# A nanobody against a Streptomyces MarR family regulator

The target is a MarR family winged helix-turn-helix transcriptional regulator from Streptomyces.

Target sequence: MEPGGLAAEWRPRFLRISQAMRRDTQGLAVTITQGAVLSLLRGGPRSVGELARAEGIRPPSMTQIINRMVELGWVARSGPAVRGSHVEITELGNKVWADVTRERVALLAERMDALSDGDRRTLRAALPVLDKLFGPPIS

Starting nanobody, numbered sequentially along the chain: QVQLQESGGGLVQAGGSLRLSCAASGSDLKDAYMGWYRQAPGKQREFVAISKDKSRFYAGSVKGRFTISRDNAKNTVYLQMNSLEPEDTAVYYCNVYVKAKQYWGQGTQVTVSA

Modelled complex:
Amino acid sequence: MEPGGLAAEWRPRFLRISQAMRRDTQGLAVTITQGAVLSLLRGGPRSVGELARAEGIRPPSMTQIINRMVELGWVARSGPAVRGSHVEITELGNKVWADVTRERVALLAERMDALSDGDRRTLRAALPVLDKLFGPPIS
Amino acid sequence: QVQLQESGGGLVQAGGSLRLSCAASGSDLKDAYMGWYRQAPGKQREFVAISKDKSRFYAGSVKGRFTISRDNAKNTVYLQMNSLEPEDTAVYYCNVYVKAKQYWGQGTQVTVSA
């Protein structure tokens, strides 16, 4: 199978997946970007620049997102009086991450209820291939 | 769809205590985060304390002085504020986060005089 042909088949399916995930999480008070920031910070403190690069947004936009998350108590800036250089997740942020993760997994599980056991095995077998394509999963 | 009523604010001297209450109605709140944020004049609103399940979370600046508690039968969250300092002067807002939505009260003024 030609890689270009498979990529052409994948593109419309990826767009559908993205739309479905956005629709399913539209009522959540934690935005997709906020959730991604929490997930990244579970691996340790990071600068605003590192977070902005990981999310594909400009540093001033990430600064605004981080300021909001500091107000909410989900993250804190680390180091004495160092504004914007290191961000770390708080105890509350970890709880928020765990609760939101559980809700998003439950929504995905509802979608998977309609699948056969064979379909679920096919999806499971695909997971290592996705890791090869995109790198290790973000927790 | 969730309605919040704060009470208990006022003027107190440094070293004193106050107890804030927030009664919530309009939804099933057993799985809610319920708690308090505050905003001092000219500053951004900041986290104070929040309860979820049996867990209680505090900002570092209030830990050891403030205690959050919750009466699920009354859908009410309380903030016991001890050893108050002038820096605690702010409007205190009740916050409820349930079913992926946040709700805010109108706020209650706490003023701590030297």

All structures here are computed, so every effect on binding is a prediction and not a measurement.

## The Leu92–Asp99 helix and the Ala29 loop

The first variant places threonine at the binder's Tyr33 (CDR1), asparagine at Asp53 (CDR2) and histidine at Lys99 (CDR3). Predicted affinity decreases sharply, and no reliable pose emerges. Tyr33 normally rests on the target's helical Leu92, Lys95 and Val96 and hydrogen-bonds to its Asp99. Asp53 forms a salt bridge with that lysine, while Lys99 only grazes the target's Gly27. Losing the ring and the acid is a plausible cause, but the substitutions cannot be separated.

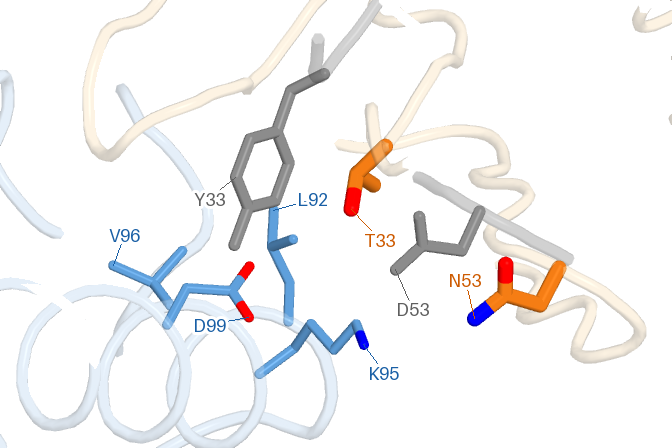
Threonine for Tyr33 and asparagine for Asp53 beside Leu92, Lys95, Val96 and Asp99, with old side chains gray, new ones orange and target residues blue. Each close-up shows one of several predicted models, with close polar atoms joined by dashes; the description keeps to bonds found in a majority of the models.

Arginine in place of the binder's Tyr97, in CDR3, causes a large decrease in predicted affinity, with no trustworthy complex. The tyrosine lies against Ala29 in a target loop, a nonpolar contact that probably suits a ring better than a charge.

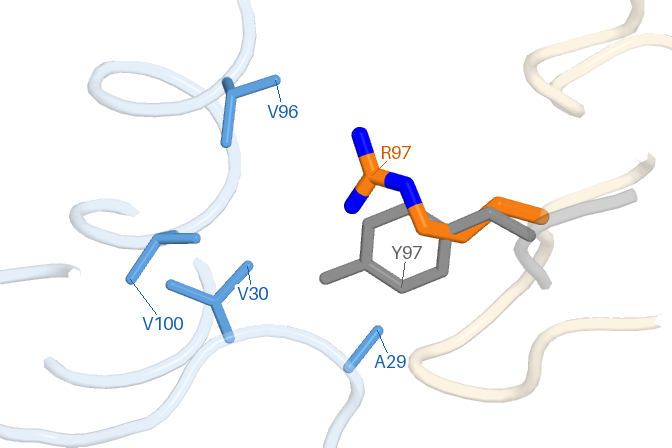
Arginine for Tyr97, with the target's Ala29, Val30, Val96 and Val100.

With glutamine in place of Tyr33, predicted affinity decreases steeply and the binder's placement is uncertain. Glutamine can form hydrogen bonds, but it lacks the flat surface that tyrosine presents to the target's Leu92 and Val96.

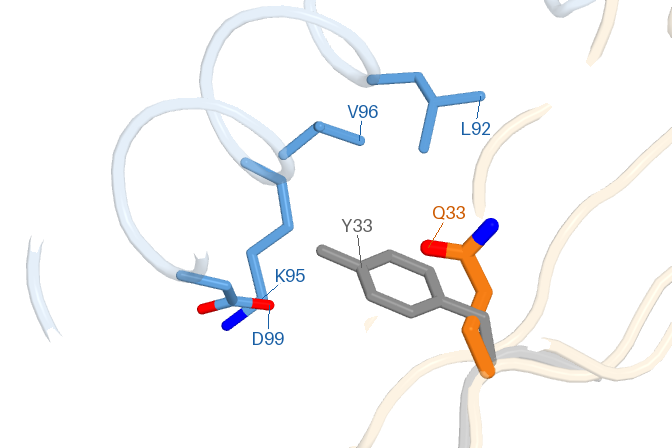
Glutamine for Tyr33, laid onto the earlier pose, with the target's Leu92, Lys95, Val96 and Asp99.

Tryptophan in place of Tyr33 also decreases predicted affinity greatly, leaving no dependable pose. Aromatic character alone is therefore not enough, and the double ring may be too bulky to sit against the helix.

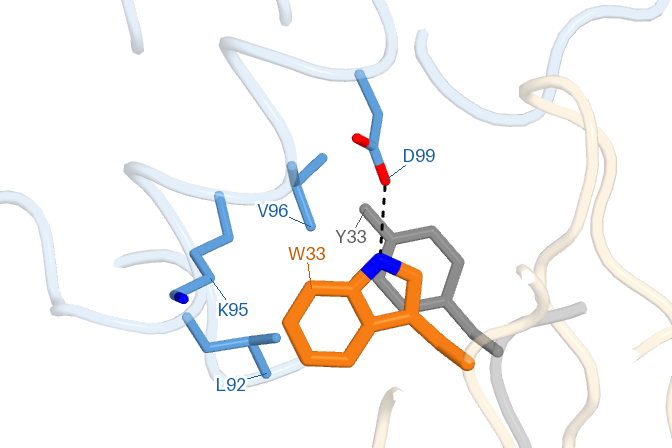
Tryptophan for Tyr33, with the target's Leu92, Lys95, Val96 and Asp99.

The next variant combines leucine in place of Ile50 and glutamine in place of Phe57, both in CDR2, with arginine in place of Tyr97. Predicted affinity decreases heavily, and the complex is unresolved. Ile50 and Phe57 both cover the target's Leu92, with Phe57 also reaching Glu91 and Lys95. Arg97 is damaging by itself, so little can be learned about the other two.

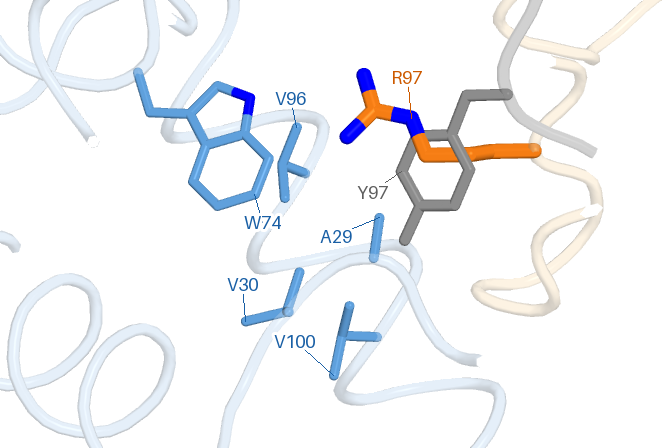
Arginine for Tyr97, with the target's Ala29, Val30, Trp74, Val96 and Val100.

Lysine in place of the binder's Gln102, in CDR3, brings a large decrease in predicted affinity and no credible pose. The glutamine only brushes the target's Arg68 and Leu72. Repulsion from Arg68 is possible, but such light contacts do not explain so large a loss.

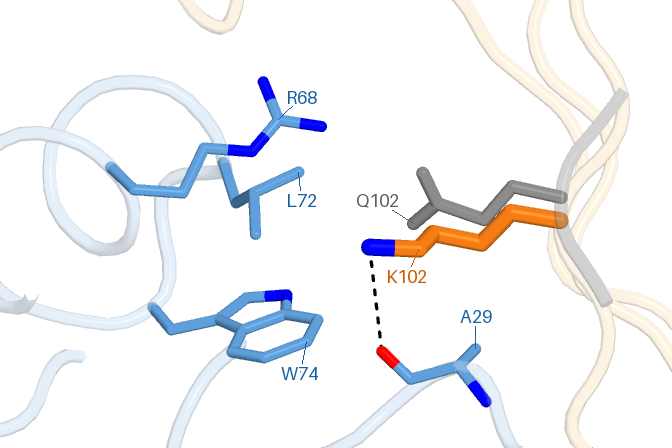
Lysine for Gln102, with the target's Ala29, Arg68, Leu72 and Trp74.

## CDR2 around Leu92

Methionine in place of Ile50 increases predicted affinity, and this variant becomes the working design. Both side chains touch only the target's Leu92, so no new partner accounts for the gain. The flexible, unbranched methionine may simply fit the leucine more closely.

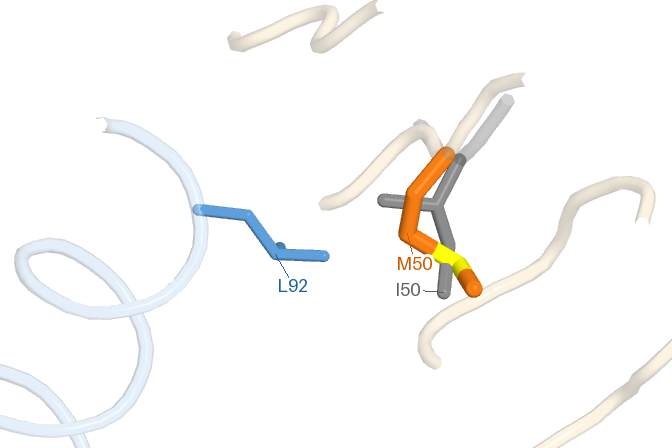
Methionine for Ile50, with the target's Leu92.

Predicted affinity decreases with isoleucine in place of Phe57. Isoleucine still meets the target's Glu91, Leu92 and Lys95, but the pose shifts. The binder's Ala100 gains a backbone hydrogen bond to the target's Ala29, while Lys52 loses its packing against the target's Lys95 and Asp53 loses its salt bridge there. The phenyl ring, which is retained, seems to hold CDR2 in register with the helix.

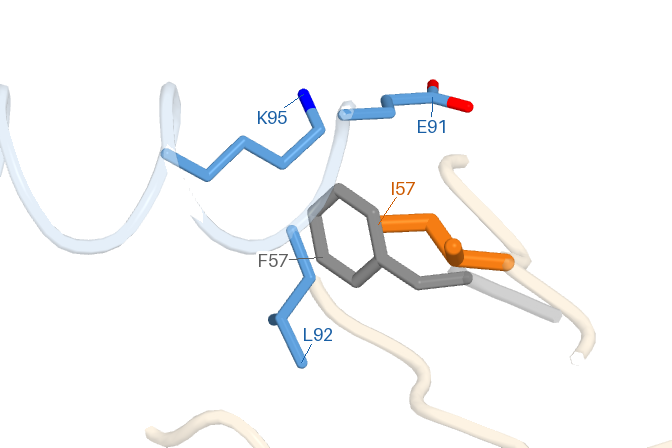
Isoleucine for Phe57, with the target's Glu91, Leu92 and Lys95.

## CDR3 along the Ala29 loop

Tryptophan in place of Tyr97 increases predicted affinity and joins Met50 in the working design. By this stage the tyrosine both packs against the target's Ala29 and hydrogen-bonds to its backbone. Tryptophan gives up that bond but spreads across Ala29, Val30, Trp74 and Val96, and the binder's Ala100 gains a backbone hydrogen bond to Ala29. The larger ring appears to fill a hydrophobic patch where two target loops meet the helix.

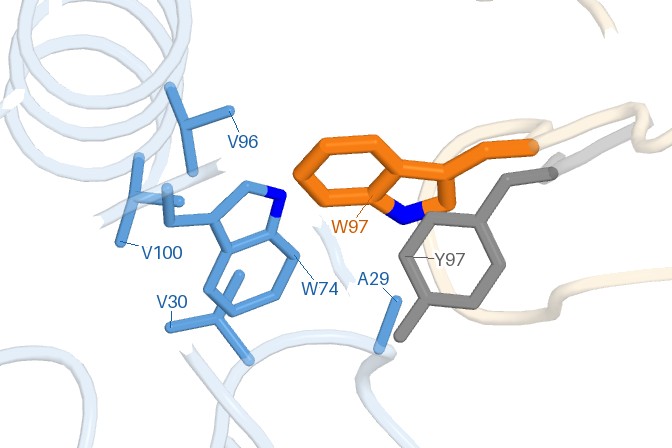
Tryptophan for Tyr97, with the target's Ala29, Val30, Trp74, Val96 and Val100.

Leucine in place of the binder's Ala100 leaves predicted affinity essentially unchanged. It preserves the contact with the target's Leu28 and the backbone bond to Ala29, and additionally reaches the target's Val100 and Glu103. The binder's Gln44 also meets the target's Glu71. These extra contacts bring no clear benefit, so alanine stays for now.

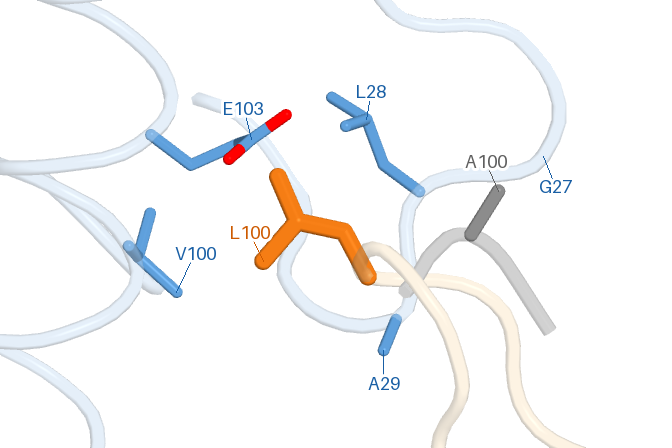
Leucine for Ala100, with the target's Gly27, Leu28, Ala29, Val100 and Glu103.

## The helix face under CDR1 and CDR2

Glycines in place of Tyr33 and Met50, together with lysine in place of Phe57, decrease predicted affinity drastically, and no convincing pose remains. All three original side chains cover the target's Leu92. The variant probably strips away that cover while bringing a positive charge near the target's Lys95, though each substitution's share is unknown.

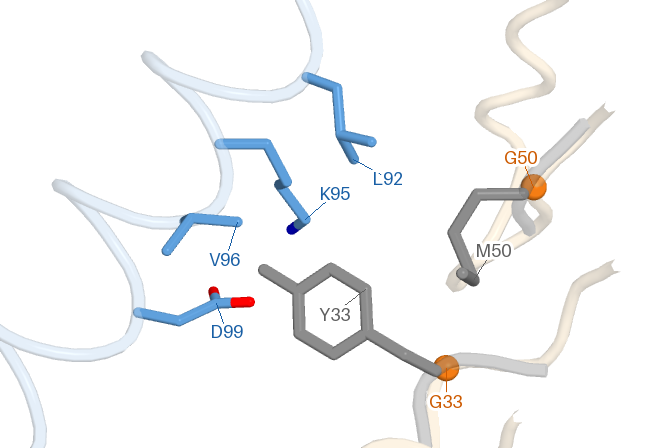
Glycines for Tyr33 and Met50, with the target's Leu92, Lys95, Val96 and Asp99.

Predicted affinity holds about level with phenylalanine in place of Tyr33, and the working design keeps tyrosine. The hydroxyl's bonds to the target's Asp99 and Lys95 backbone disappear, but the ring still packs against Leu92, Lys95 and Val96, as well as Asp99. The binder's Lys52 loses its salt bridge to Asp99, while the backbones of its Arg45 and Ala100 gain hydrogen bonds to the target's Arg68 and Asp99, respectively. Ring shape appears to matter more than the hydroxyl.

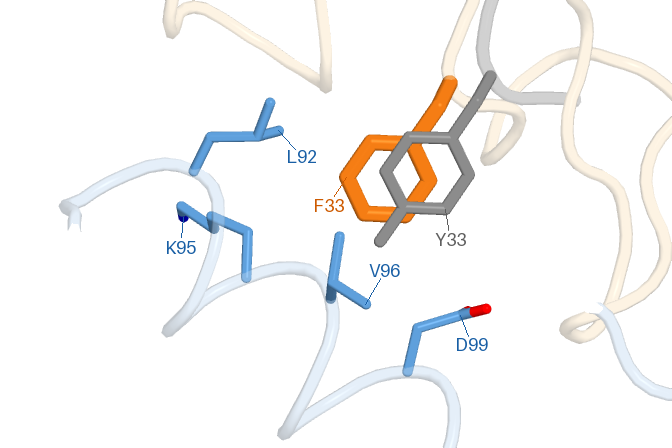
Phenylalanine for Tyr33, with the target's Leu92, Lys95, Val96 and Asp99.

## The margins near Lys95 and Trp74

Aspartate in place of Ser55, leucine in place of Ala100 and methionine in place of Gln102 together increase predicted affinity, and all three enter the working design. In CDR2, Ser55 has no lasting contact, whereas Asp55 adds a second salt bridge to the target's Lys95. Gln102 by now touches the target's Ala29, and Met102 extends that contact to Leu72 and Trp74. Leu100 stays on Leu28 but lacks the backbone bond to Ala29. Since leucine alone was neutral, Asp55 and Met102 are the likelier contributors, though neither is tested separately.

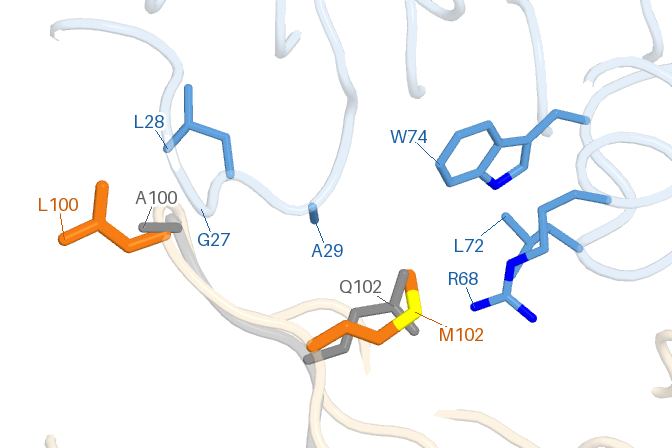
Leucine for Ala100 and methionine for Gln102, with the target's Gly27, Leu28, Ala29, Arg68, Leu72 and Trp74.

Tyrosines in place of Phe57 and Met102, with valine in place of the binder's Lys99, decrease predicted affinity markedly. Both tyrosines keep their predecessors' partners, and Val99 trades a faint touch on the target's Leu28 for a backbone bond to Ala29 and packing against Glu103. The binder's Lys52 comes close to the like-charged target Lys95, but otherwise the contacts offer little explanation.

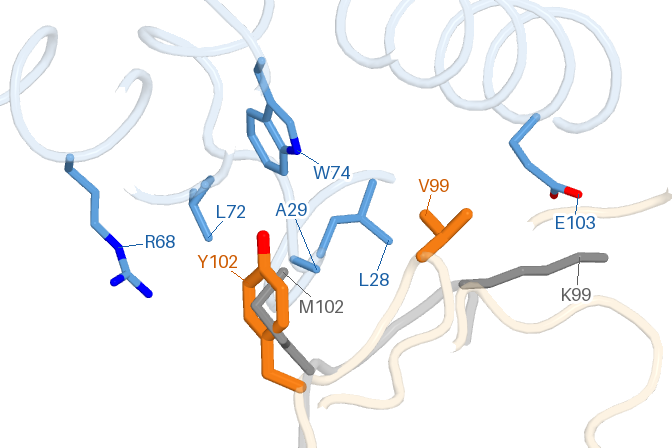
Tyrosine for Met102 and valine for Lys99, with the target's Leu28, Ala29, Arg68, Leu72, Trp74 and Glu103.

## Position 33 and the edge of CDR3

Isoleucine in place of Tyr33 produces a steep decrease in predicted affinity. It scarcely reaches the target's Asp99 and loses the rest of tyrosine's contacts. The salt bridges from the binder's Lys52 to Asp99 and from Asp53 to Lys95 also go, suggesting that the ring supports the neighboring charge pairs.

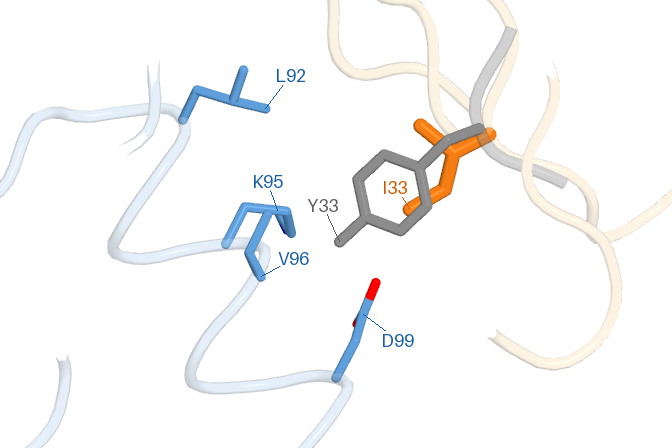
Isoleucine for Tyr33, with the target's Leu92, Lys95, Val96 and Asp99.

Arginine in place of the binder's Lys101 makes no real difference to predicted affinity and is not adopted. Lysine skims the target's Gly27 and Ala29, and arginine only Gly27, as fits a peripheral position where the charge is conserved.

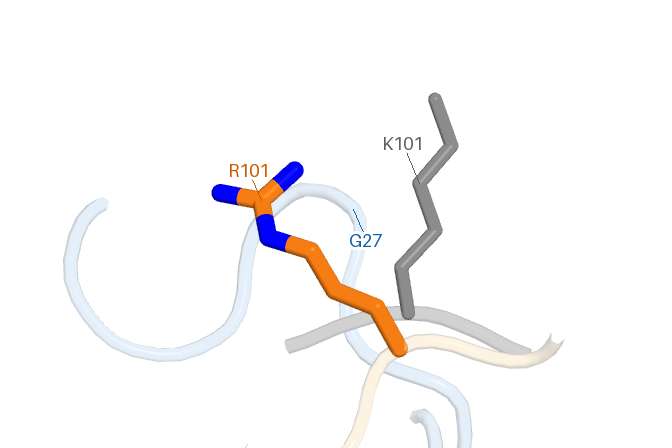
Arginine for Lys101, with the target's Gly27.

Predicted affinity decreases with methionine in place of Tyr33, tyrosine in place of Asp53 and arginine in place of Leu100. Met33 keeps only the packing against the target's Lys95, and Tyr53 gives up a salt bridge for no stable contact. Arg100 remains on the target's Leu28 and restores the backbone bond to Ala29. The losses along the helix probably dominate, although no single substitution can be blamed.

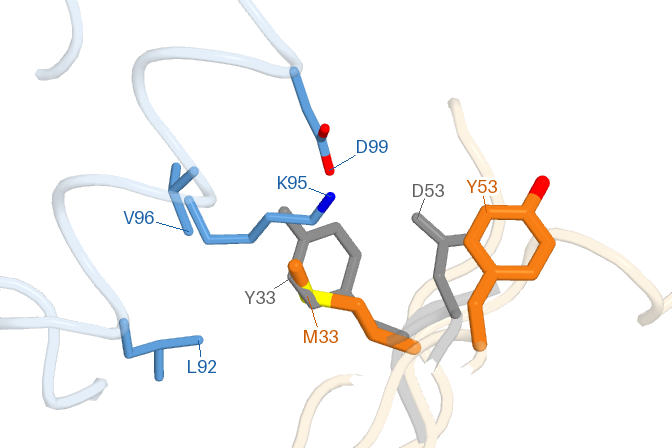
Methionine for Tyr33 and tyrosine for Asp53, with the target's Leu92, Lys95, Val96 and Asp99.

Phenylalanine in place of Tyr33, now alongside Asp55, Leu100 and Met102, again leaves predicted affinity about the same. The ring covers the same stretch of helix without tyrosine's hydrogen bonds, and the binder's Asp53 is no longer close to the like-charged target Asp99. The working design retains tyrosine.

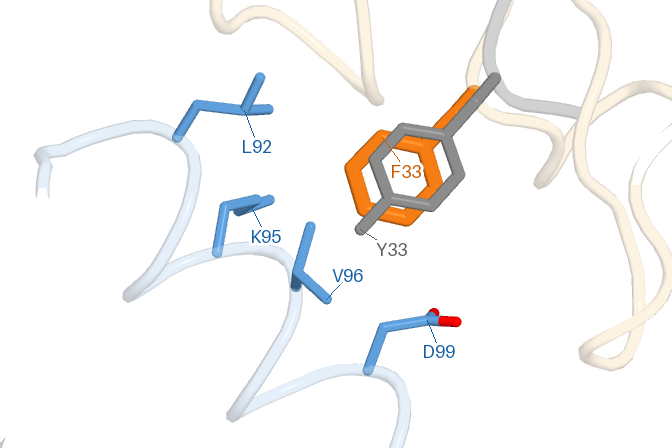
Phenylalanine for Tyr33 in the updated design, with the target's Leu92, Lys95, Val96 and Asp99.

## The whole interface

The best design carries Met50, Asp55, Trp97, Leu100 and Met102. Its modeled interface is confident, and its predicted affinity is far above that of the starting nanobody.

Final sequence: QVQLQESGGGLVQAGGSLRLSCAASGSDLKDAYMGWYRQAPGKQREFVAMSKDKDRFYAGSVKGRFTISRDNAKNTVYLQMNSLEPEDTAVYYCNVWVKLKMYWGQGTQVTVSA

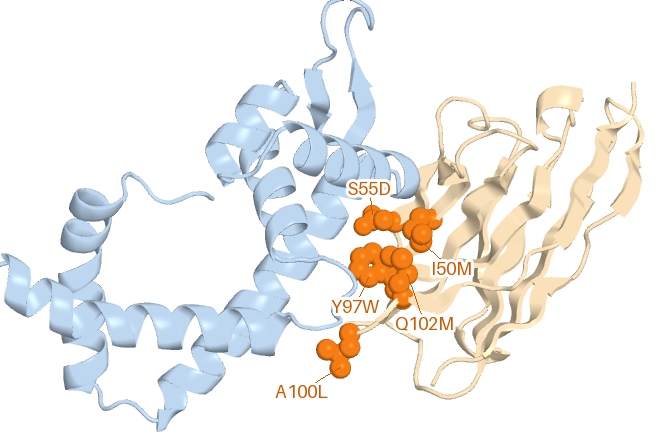
The final complex, with the target pale blue, the binder pale orange and side chains that differ from the start shown as orange spheres.

Along the target's Leu92–Asp99 helix, the predictions favor tyrosine or phenylalanine at binder position 33, methionine at 50 and phenylalanine at 57. Complementary charges surround this core, with the binder's Asp53 and Asp55 pairing with the target's Lys95, and its Lys52 with Asp99.

On the neighboring patch formed by the target's Ala29, Val30, Leu72 and Trp74, they favor hydrophobic side chains: tryptophan at 97 and, less certainly, methionine at 102. The framework's Tyr37 and Phe47, never varied, hydrogen-bond to the backbones of the target's Leu72 and Glu71. Binder positions 100 and 101 tolerate the single substitutions tried.

The predictions argue against tryptophan or a nonaromatic residue at 33, isoleucine at 57, and positive charge at 97 or 102.